The target is a DUF427 domain-containing protein from the leotiomyceta fungi. Its binding site spans several strands and neighbouring loops, where aromatic side chains lie among charged ones.

Target sequence: MSFLRMASNAKLNVQSFPRPPLLEKTPRHLQIKWNGHLIADTRDAYWALETHHPPTYYLPPSSVKVPLTKTRRTTYCEWKGAATYWSIANPEASAETVSNRIWSYEKPTKGFEEIKDYLSFYAGPWDCFVDGEKVEPQPGDFYGGWVTSDIDGIVDP

The starting design is an 89-residue helical minibinder: GLKEKLRKLSKEELKEYLEKVYRKNIGKVKNLRDRRRLFERLFRIMQDYVTEQEMEEEEIPKLHKEVKKYLKEKGFIRFIEKYGYSFHV

Predicted starting complex, target first:
């Protein structure tokens, strides 16, 4: 089932998202800006929709305008496989870096091949935008979901 | 620190360490938010272990399955089943 076929003014309730997660291409315009610098800009992303979670967005590597450096961190998603993590230098102060707030899947599982090497970002410390709307982080900042006004049903005890 | 300790633990010692953290903290849990925070802490320890051990990709799912089983037996899995939380980033 495609969640992009819902009426444009309807809320997307995260409790109705499937498990295992649905991966689909989104036409949404994604921008990431840090200290006024454009970090990423694309309309060619995928989103992953999983029960309870606001969407996570996966951006094509070509849309990321700043070099990234792989870190040693690895985590595991039971659906998508082992995640690789990245650091990024502040474009205004190259000695300042943020590590492990960006991840990708180098060897995604079957069903997630379309996002091989695509980059996903936590909703900070940079500013993230979906169709011009400022994103709020998923509550708790443990998971990297992006909350926008069309997302409903988040439970954060 | 903890990361250096995690490099030295066997898989069995990791499980013992998770149990120690659980026992030290479970009595302080007052509500669902506290319980979720403890779950996240235990899960984070497992993820840090994977990183510090530079674990082979083929072994990571096996460890994940064992730790998930442990957490389910401690009553944490019900957040995933009841409230829809997942064991992923």
């Amino acid at each position: 089932m495609s969640f992009l076929r819902m009426a444009s003014n309807a809320k997307l309730n995260v409790q109705s998202f499937p498990r295992p997660p649905l991966l689909e291409k989104t036409p949404r315009h994604l921008q990431i800006k840090w200290n006024g610098h454009l970090i990423a800009d694309t309309r060619d992303a995928y989103w992953a929709l999983e029960t309870h979670h606001p969407p996570t967005y996966y951006l094509p590597p070509s849309s990321v305008k700043v070099p990234l450096t792989k870190t040693r961190r690895t985590t595991y998603c039971e659906w998508k496989g082992a995640a690789t993590y990245w650091s990024i230098a502040n474009p205004e102060a190259s000695a300042e870096t943020v590590s492990n707030r960006i991840w990708s899947y180098e060897k995604p599982t079957k069903g997630f091949e379309e996002i091989k090497d695509y980059l996903s970002f936590y909703a900070g410390p940079w500013d993230c935008f979906v169709d011009g709307e400022k994103v709020e982080p998923q509550p708790g900042d443990f998971y990297g979901g992006w909350v926008t006004s069309d997302i409903d049903g988040i439970v954060d005890p | 620190g903890l990361k250096e300790k995690l490099r030295k633990l066997s898989k069995e010692e990791l499980k013992e360490y998770l149990e120690k953290v659980y026992r030290k903290n479970i009595g302080k849990v007052k509500n669902l938010r506290d319980r979720r925070r403890l779950f996240e802490r235990l899960f984070r320890i497992m993820q840090d272990y994977v990183t510090e051990q530079e674990m082979e990709e083929e072994e990571i799912p096996k460890l994940h399955k064992e730790v998930k089983k442990y957490l389910k037996e401690k009553g944490f899995i019900r957040f995933i089943e009841k409230y829809g939380y997942s064991f992923h980033v």

The binder's third helix runs past the target's Arg72 to Thr75 and Phe142, its fourth helix meets target Tyr76, and its tail reaches toward target Glu50 and Trp103. All structures and outcomes here come from computed models of the complex and assessments of their interfaces, not from measurement. Each variant makes substitutions in the parent, the best binder so far.

## Variant 1: positions 64 and 82

Q: What happens with tyrosine in place of His64, in the fourth helix, and arginine in place of Lys82, in the tail?

A: The variant scores above the starting design and becomes the parent. Tyr64 keeps histidine's packing against target Tyr76 and adds a hydrogen bond to its backbone. Lys82 had no stable partner, whereas Arg82 lies against target His52 and Val155 and bonds through its backbone to target Arg19. The longer reach of both side chains may help, but the binder also shifts and trades other contacts, so the credit cannot be assigned.

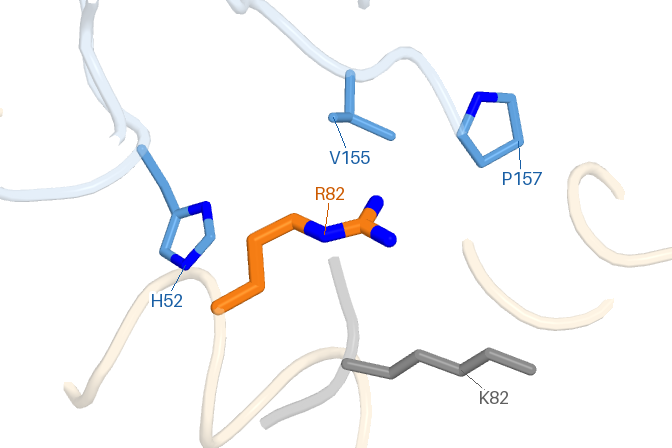
Arginine (orange) in place of Lys82 (gray) near target His52, Val155 and Pro157 (blue), with the old binder overlaid on the new pose. These views use one predicted model apiece and draw its polar contacts as dashes; the text follows the consensus of the predictions, so the two can differ.

## Variant 2: positions 40 and 84

Q: How does the binder fare with valine in place of Glu40, in the third helix, and proline in place of Gly84, in the tail?

A: It scores below the parent, which stays. Val40 still meets target Phe142, and position 84 only grazes the target either way. However, binder Tyr83 and Tyr85 lose their backbone hydrogen bonds to target His53 and Glu78, suggesting that rigid proline distorts the tail.

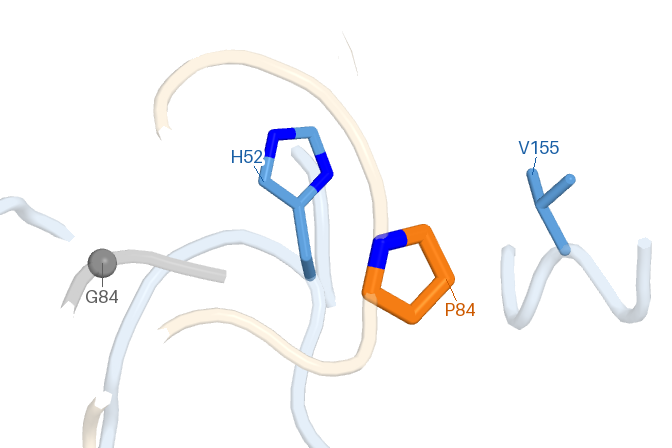
Proline in place of Gly84 near target His52 and Val155, with the old binder overlaid.

## Variant 3: positions 83 and 85

Q: What if the tail has serine in place of Tyr83 and asparagine in place of Tyr85?

A: This variant scores far below the parent and is dropped. Tyr83 rested against target His53 and Tyr143, with hydrogen bonds to target His53 and Val155; serine holds none of these. Binder Tyr85 packed against and bonded to target Glu78, while asparagine merely brushes target Tyr143. The binder shifts, plausibly because small polar groups cannot fill the space of two rings.

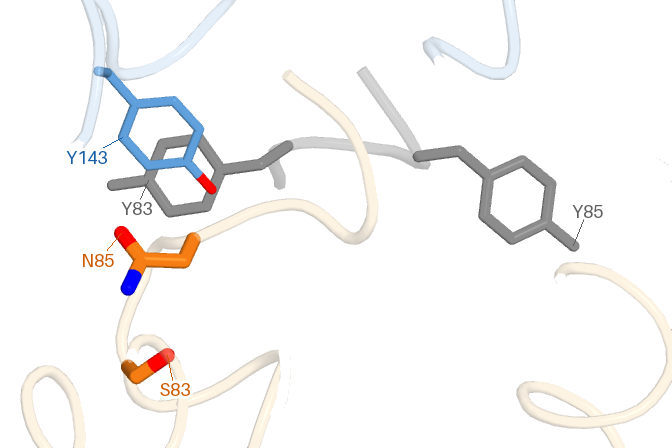
Serine in place of Tyr83 and asparagine in place of Tyr85, with target Tyr143 and the old binder overlaid.

## Variant 4: positions 43 and 47

Q: What comes of glutamine in place of Phe43 and aspartate in place of Gln47, both in the third helix?

A: The pair scores above the parent and is carried forward. Phe43 touched target Phe142; Gln43 does too, and also packs against and hydrogen-bonds to target Tyr143. An amide seems well suited to this aromatic patch with its polar edge. Asp47 keeps the contact with target Thr75. The pose shifts as well, restoring a salt bridge from binder Lys68 to target Glu78 but costing binder Tyr64 its hydrogen bond, so the gain may have several sources.

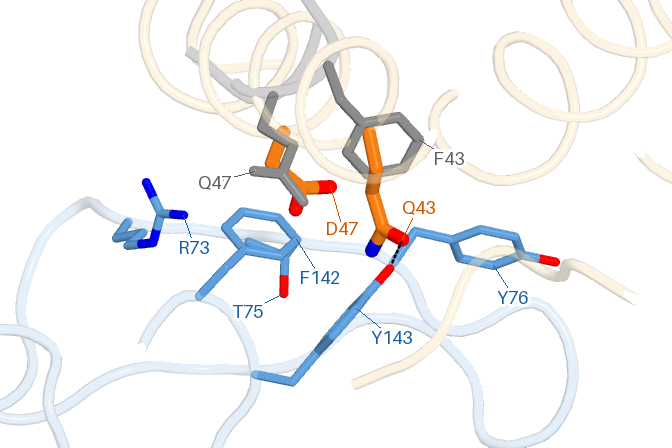
Aspartate in place of Gln47 and glutamine in place of Phe43, with target Arg73, Thr75, Phe142 and Tyr143.

## Variant 5: positions 36 and 68

Q: How about methionine in place of Arg36, in the third helix, and glutamate in place of Lys68, in the fourth?

A: The result scores far below the parent. Arg36 leaned on and hydrogen-bonded to target His52, whereas methionine settles against target Val155. Glu68 loses the salt bridge to target Glu78, as expected when a base becomes an acid. Several tail hydrogen bonds also disappear, and neither substitution is kept.

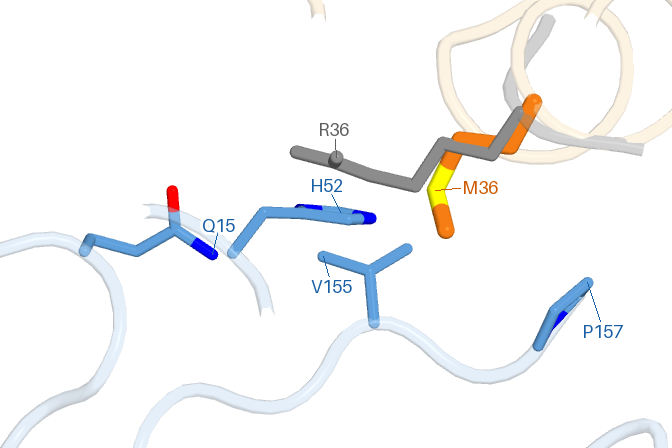
Methionine in place of Arg36, with target Gln15, His52, Val155 and Pro157.

## Variant 6: positions 44 and 89

Q: What follows from valine in place of Arg44, in the third helix, and glutamate in place of Val89, at the tail's tip?

A: The variant scores below the parent. Position 44 stays against target Phe142. Val89 nestled among target Cys77, Trp103 and Tyr105, its backbone bonded to target Lys80, but Glu89 finds no lasting contact. A charged side chain is probably unwelcome in that largely nonpolar recess.

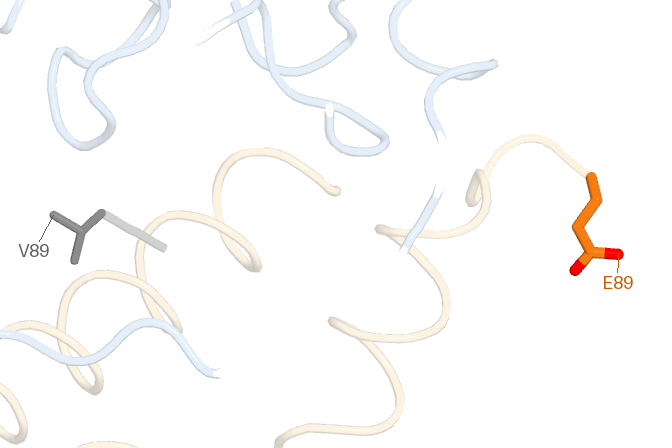
Glutamate in place of Val89, with the old binder overlaid and no target residue close enough to draw.

## Variant 7: positions 44 and 89

Q: And with methionine in place of Arg44 and leucine in place of Val89?

A: This also scores below the parent, which remains. Met44 still meets target Phe142. Leu89 retains the contacts with target Lys80 and Trp103 but exchanges target Cys77 and Tyr105 for the target's Tyr85. Leucine may fit less neatly, or arginine's charge may be missed; the contacts do not settle it.

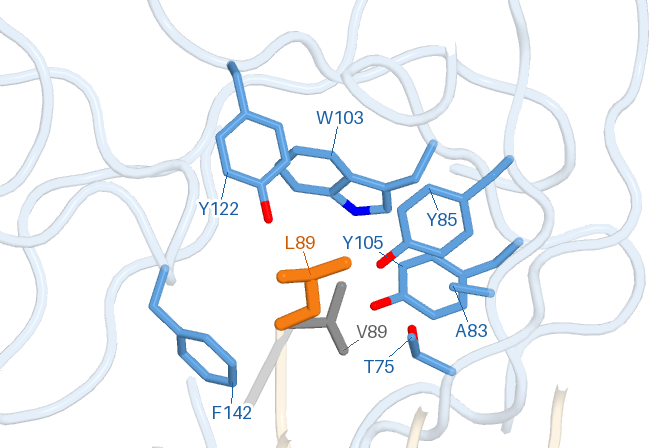
Leucine in place of Val89, with target residues including Tyr85, Trp103 and Tyr105.

## Variant 8: positions 36 and 61

Q: What is the effect of lysine in place of Arg36, with glycine in place of Pro61 in the fourth helix?

A: Together they score below the parent. Lysine keeps the charge but loses arginine's hold on target His52, perhaps because it lacks the broad, flat guanidinium group. Gly61 gives up most of proline's contact with target Tyr76. Either loss could matter, and the parent stays.

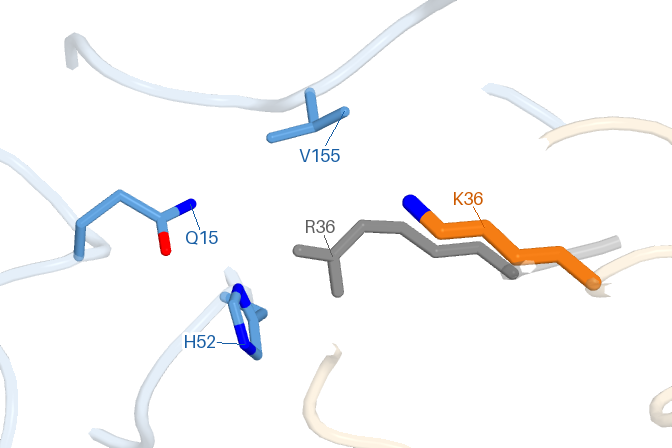
Lysine in place of Arg36, with target Gln15, His52 and Val155.

## Variant 9: positions 60 and 64

Q: What if the fourth helix carries alanine in place of Ile60 and leucine in place of Tyr64?

A: The variant scores far below the parent and is set aside. Both positions still touch target Tyr76, and Leu64 also reaches target Glu78, but smaller side chains probably cover the ring less fully. Farther away, the tail loses hydrogen bonds to target Trp79 and Lys80.

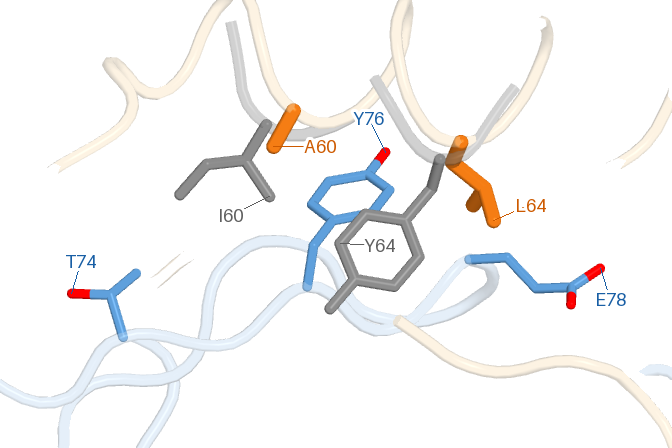
Leucine in place of Tyr64 and alanine in place of Ile60, with target Thr74, Tyr76 and Glu78.

## Variant 10: positions 40 and 54

Q: How does lysine in place of Glu40 work with tryptophan in place of Glu54, in the loop after the third helix?

A: The combination scores far below the parent. Lys40 lies against target Phe142 and Tyr143 as glutamate did, though binder Gln43 loses touch with that phenylalanine. Trp54 replaces a salt bridge to target Arg72 with packing alone. Removing acids likely suits this site poorly, given the target's adjacent Arg72 and Arg73.

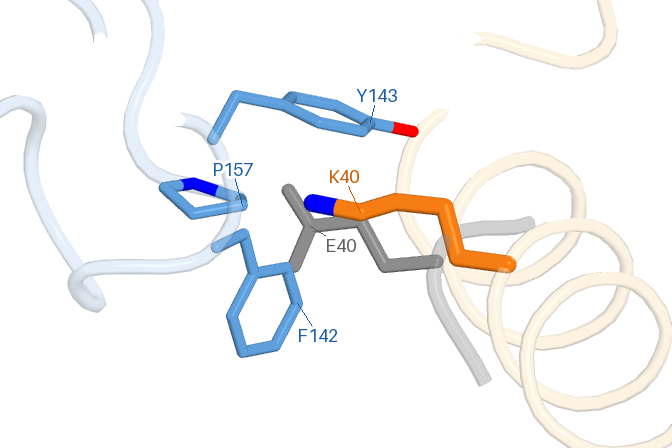
Lysine in place of Glu40, with target Phe142, Tyr143 and Pro157.

## Variant 11: positions 47 and 89

Q: Where do alanine in place of Asp47 and leucine in place of Val89 leave the design?

A: It scores below the parent. Alanine hardly reaches target Thr75, on which aspartate rested. Leu89 now leaves valine's recess by target Trp103 and lies against target Tyr143. This again hints that leucine fits poorly, though its effect is not isolated.

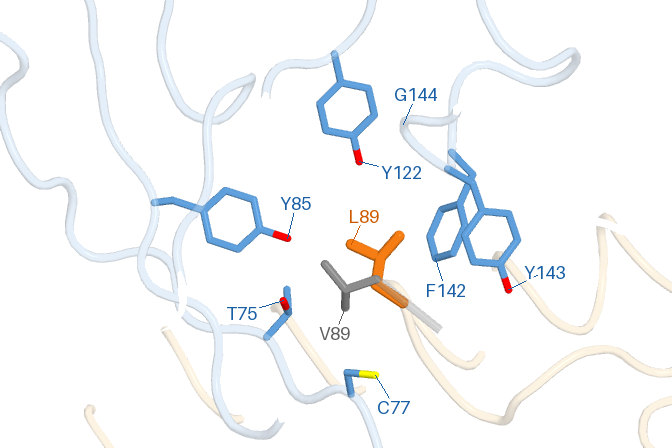
Leucine in place of Val89, with target residues including Cys77, Phe142 and Tyr143.

## Variant 12: positions 51 and 83

Q: What about asparagine in place of Thr51, in the third helix, and glutamate in place of Tyr83?

A: This variant scores below the parent and is not kept. Asn51 reproduces threonine's packing against target Arg73 and its hydrogen bond to the backbone of target Thr74, but nearby binder Asp48 loses its salt bridge to that arginine. Glu83 disengages, giving up the backbone hydrogen bond that Tyr83 makes to target His52 in this parent.

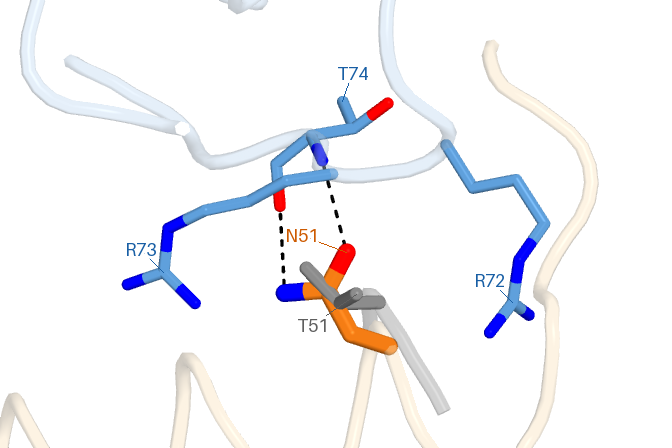
Asparagine in place of Thr51, with target Arg72, Arg73 and Thr74.

## Variant 13: positions 37 and 64

Q: What happens with lysine in place of Arg37, in the third helix, and lysine in place of Tyr64?

A: The design scores far below the parent. Its placement on the target is too uncertain for new contacts to be read. In the parent, Arg37 only skims the target while Tyr64 lies against target Tyr76, so trading that ring for a flexible, charged chain is the likelier cause.

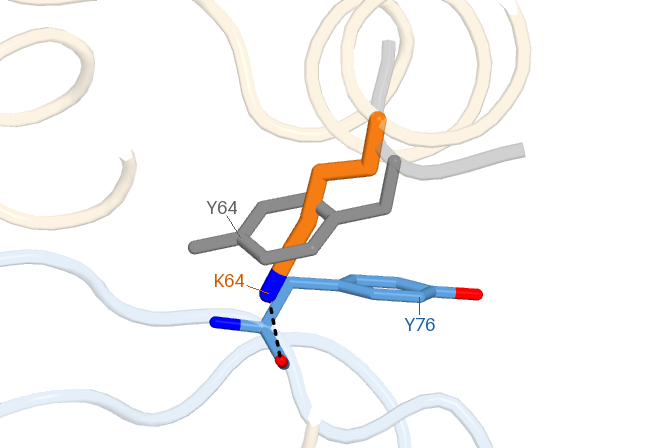
Lysine in place of Tyr64, with target Tyr76.

## Variant 14: positions 87 and 88

Q: How does the tail respond to leucine in place of Phe87 and proline in place of His88?

A: The variant scores far below the parent. Phe87 used its backbone to hydrogen-bond with target Glu78, while His88 bonded to target Glu50 and sat against target His53 and Tyr143. Neither replacement keeps a stable contact, and binder Ser86 loses hydrogen bonds too. Proline cannot donate a hydrogen bond and restricts the backbone, which may unseat this stretch.

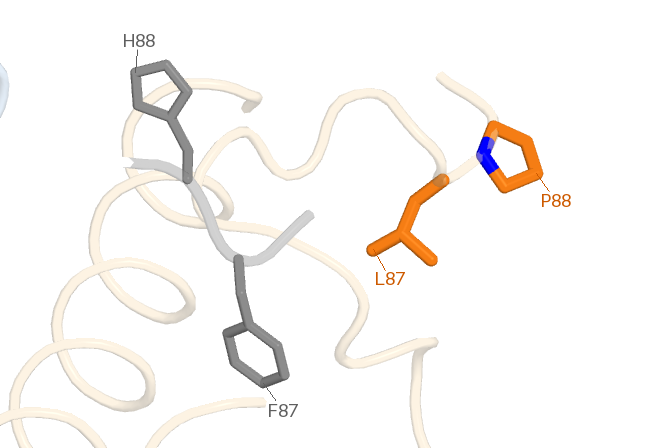
Proline in place of His88 and leucine in place of Phe87, with the old binder overlaid and no target residue close enough to draw.

## Variant 15: positions 84 and 89

Q: What results from glutamate in place of Gly84 and phenylalanine in place of Val89?

A: The pair scores below the parent. Glu84 preserves the backbone hydrogen bond to target Arg19. Phe89 keeps target Trp103 and reaches target Tyr122, but loses valine's other partners, and the tail sheds bonds to target Glu50, Glu78 and Trp79. The ring may be too bulky for the recess.

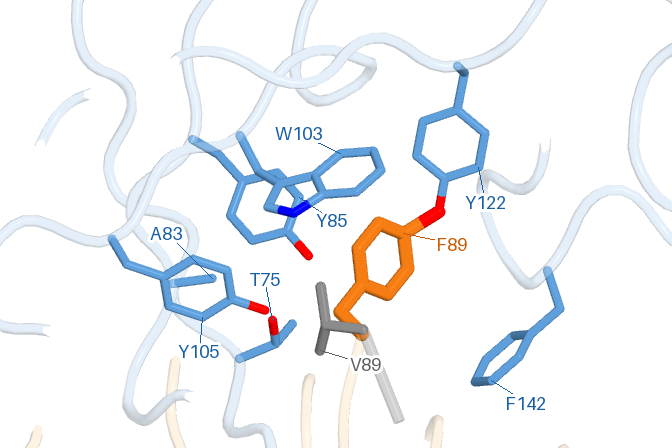
Phenylalanine in place of Val89, with target residues including Trp103, Tyr105 and Tyr122.

## Variant 16: positions 43 and 68

Q: What if the binder has histidine in place of Gln43 and glutamate in place of Lys68?

A: It scores far below the parent, which is retained. His43 touches target Phe142 but loses both the packing and the hydrogen bond with target Tyr143. Glu68 sits near target Glu78, turning a salt bridge into a probable repulsion. Both changes may contribute.

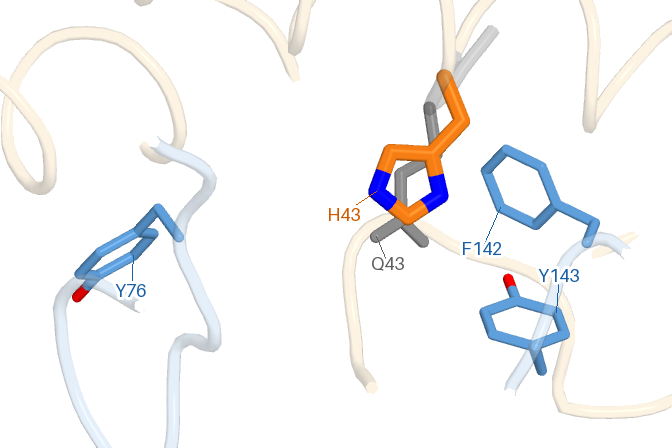
Histidine in place of Gln43, with target Tyr76, Phe142 and Tyr143.

## Variant 17: positions 57 and 88

Q: How does serine in place of Glu57, in the fourth helix, fare alongside proline in place of His88?

A: This variant scores below the parent. Short, neutral serine cannot keep glutamate's salt bridge to target Lys107. Pro88 only grazes the target, without histidine's bond to target Glu50, and the flanking binder residues lose backbone bonds to target Glu78 and Lys80.

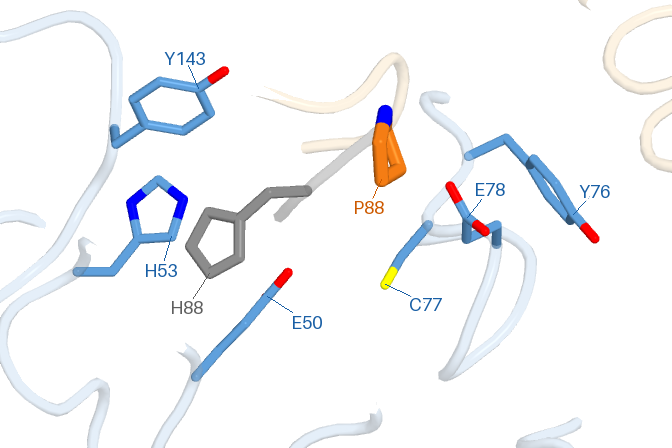
Proline in place of His88, with target residues including Glu50, His53, Glu78 and Tyr143.

## Variant 18: positions 61 and 81

Q: What comes of glycine in place of Pro61, with arginine in place of Glu81 near the start of the tail?

A: The variant scores above the parent and replaces it. Gly61 has little of proline's contact with target Tyr76, and position 81 has no regular partner before or after, so the contacts do not explain the gain. Since glycine is tolerated here, lysine in place of Arg36 becomes the likelier liability in variant 8.

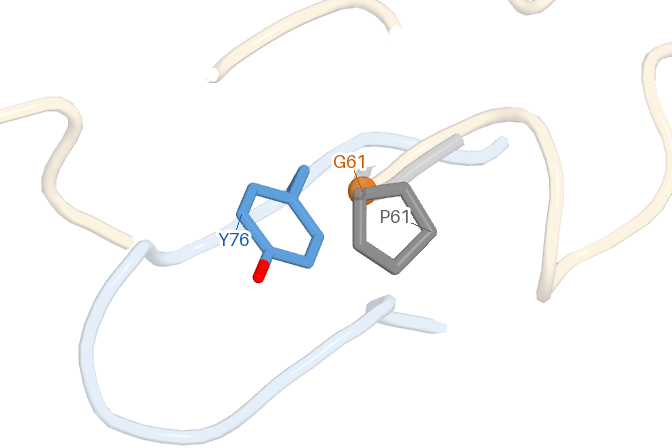
Glycine in place of Pro61, with target Tyr76.

## What the predictions favor

Variant 18 is the best design overall and scores far above the start, with a confidently predicted interface. It carries Gln43, Asp47, Gly61, Tyr64, Arg81 and Arg82.

Final sequence: GLKEKLRKLSKEELKEYLEKVYRKNIGKVKNLRDRRRLFERLQRIMDDYVTEQEMEEEEIGKLYKEVKKYLKEKGFIRFIRRYGYSFHV

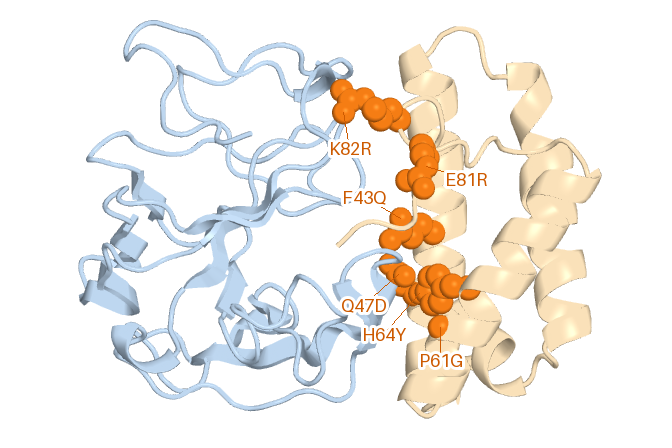
The final complex, with the target pale blue, the binder pale orange and side chains that differ from the start as orange spheres.

Because the substitutions come in pairs, preferences at single positions are inferences. In the binder's third helix, the predictions favor arginine at 36 against target His52, and glutamate at 40 and a hydrogen-bonding glutamine at 43 over target Phe142 and Tyr143. Binder Asp47 and Thr51 follow the strand at target Thr74 and Thr75, while acids at 48, 52 and 54 pair with target Arg72 and Arg73.

In the fourth helix, they favor bulky isoleucine at 60 and tyrosine at 64 around target Tyr76, and a positive charge at 68 facing target Glu78. The tail does best with a backbone free to hydrogen-bond to target Arg19, Glu78 and Lys80, tyrosine retained at 83, histidine at 88 beside target Glu50, and compact valine at 89 against target Trp103.

The predictions disfavor reversing the charge at binder position 68, removing acids near the target's arginines, thinning the cover on target Tyr76, putting proline in the tail, and ending the binder with a charged or larger side chain.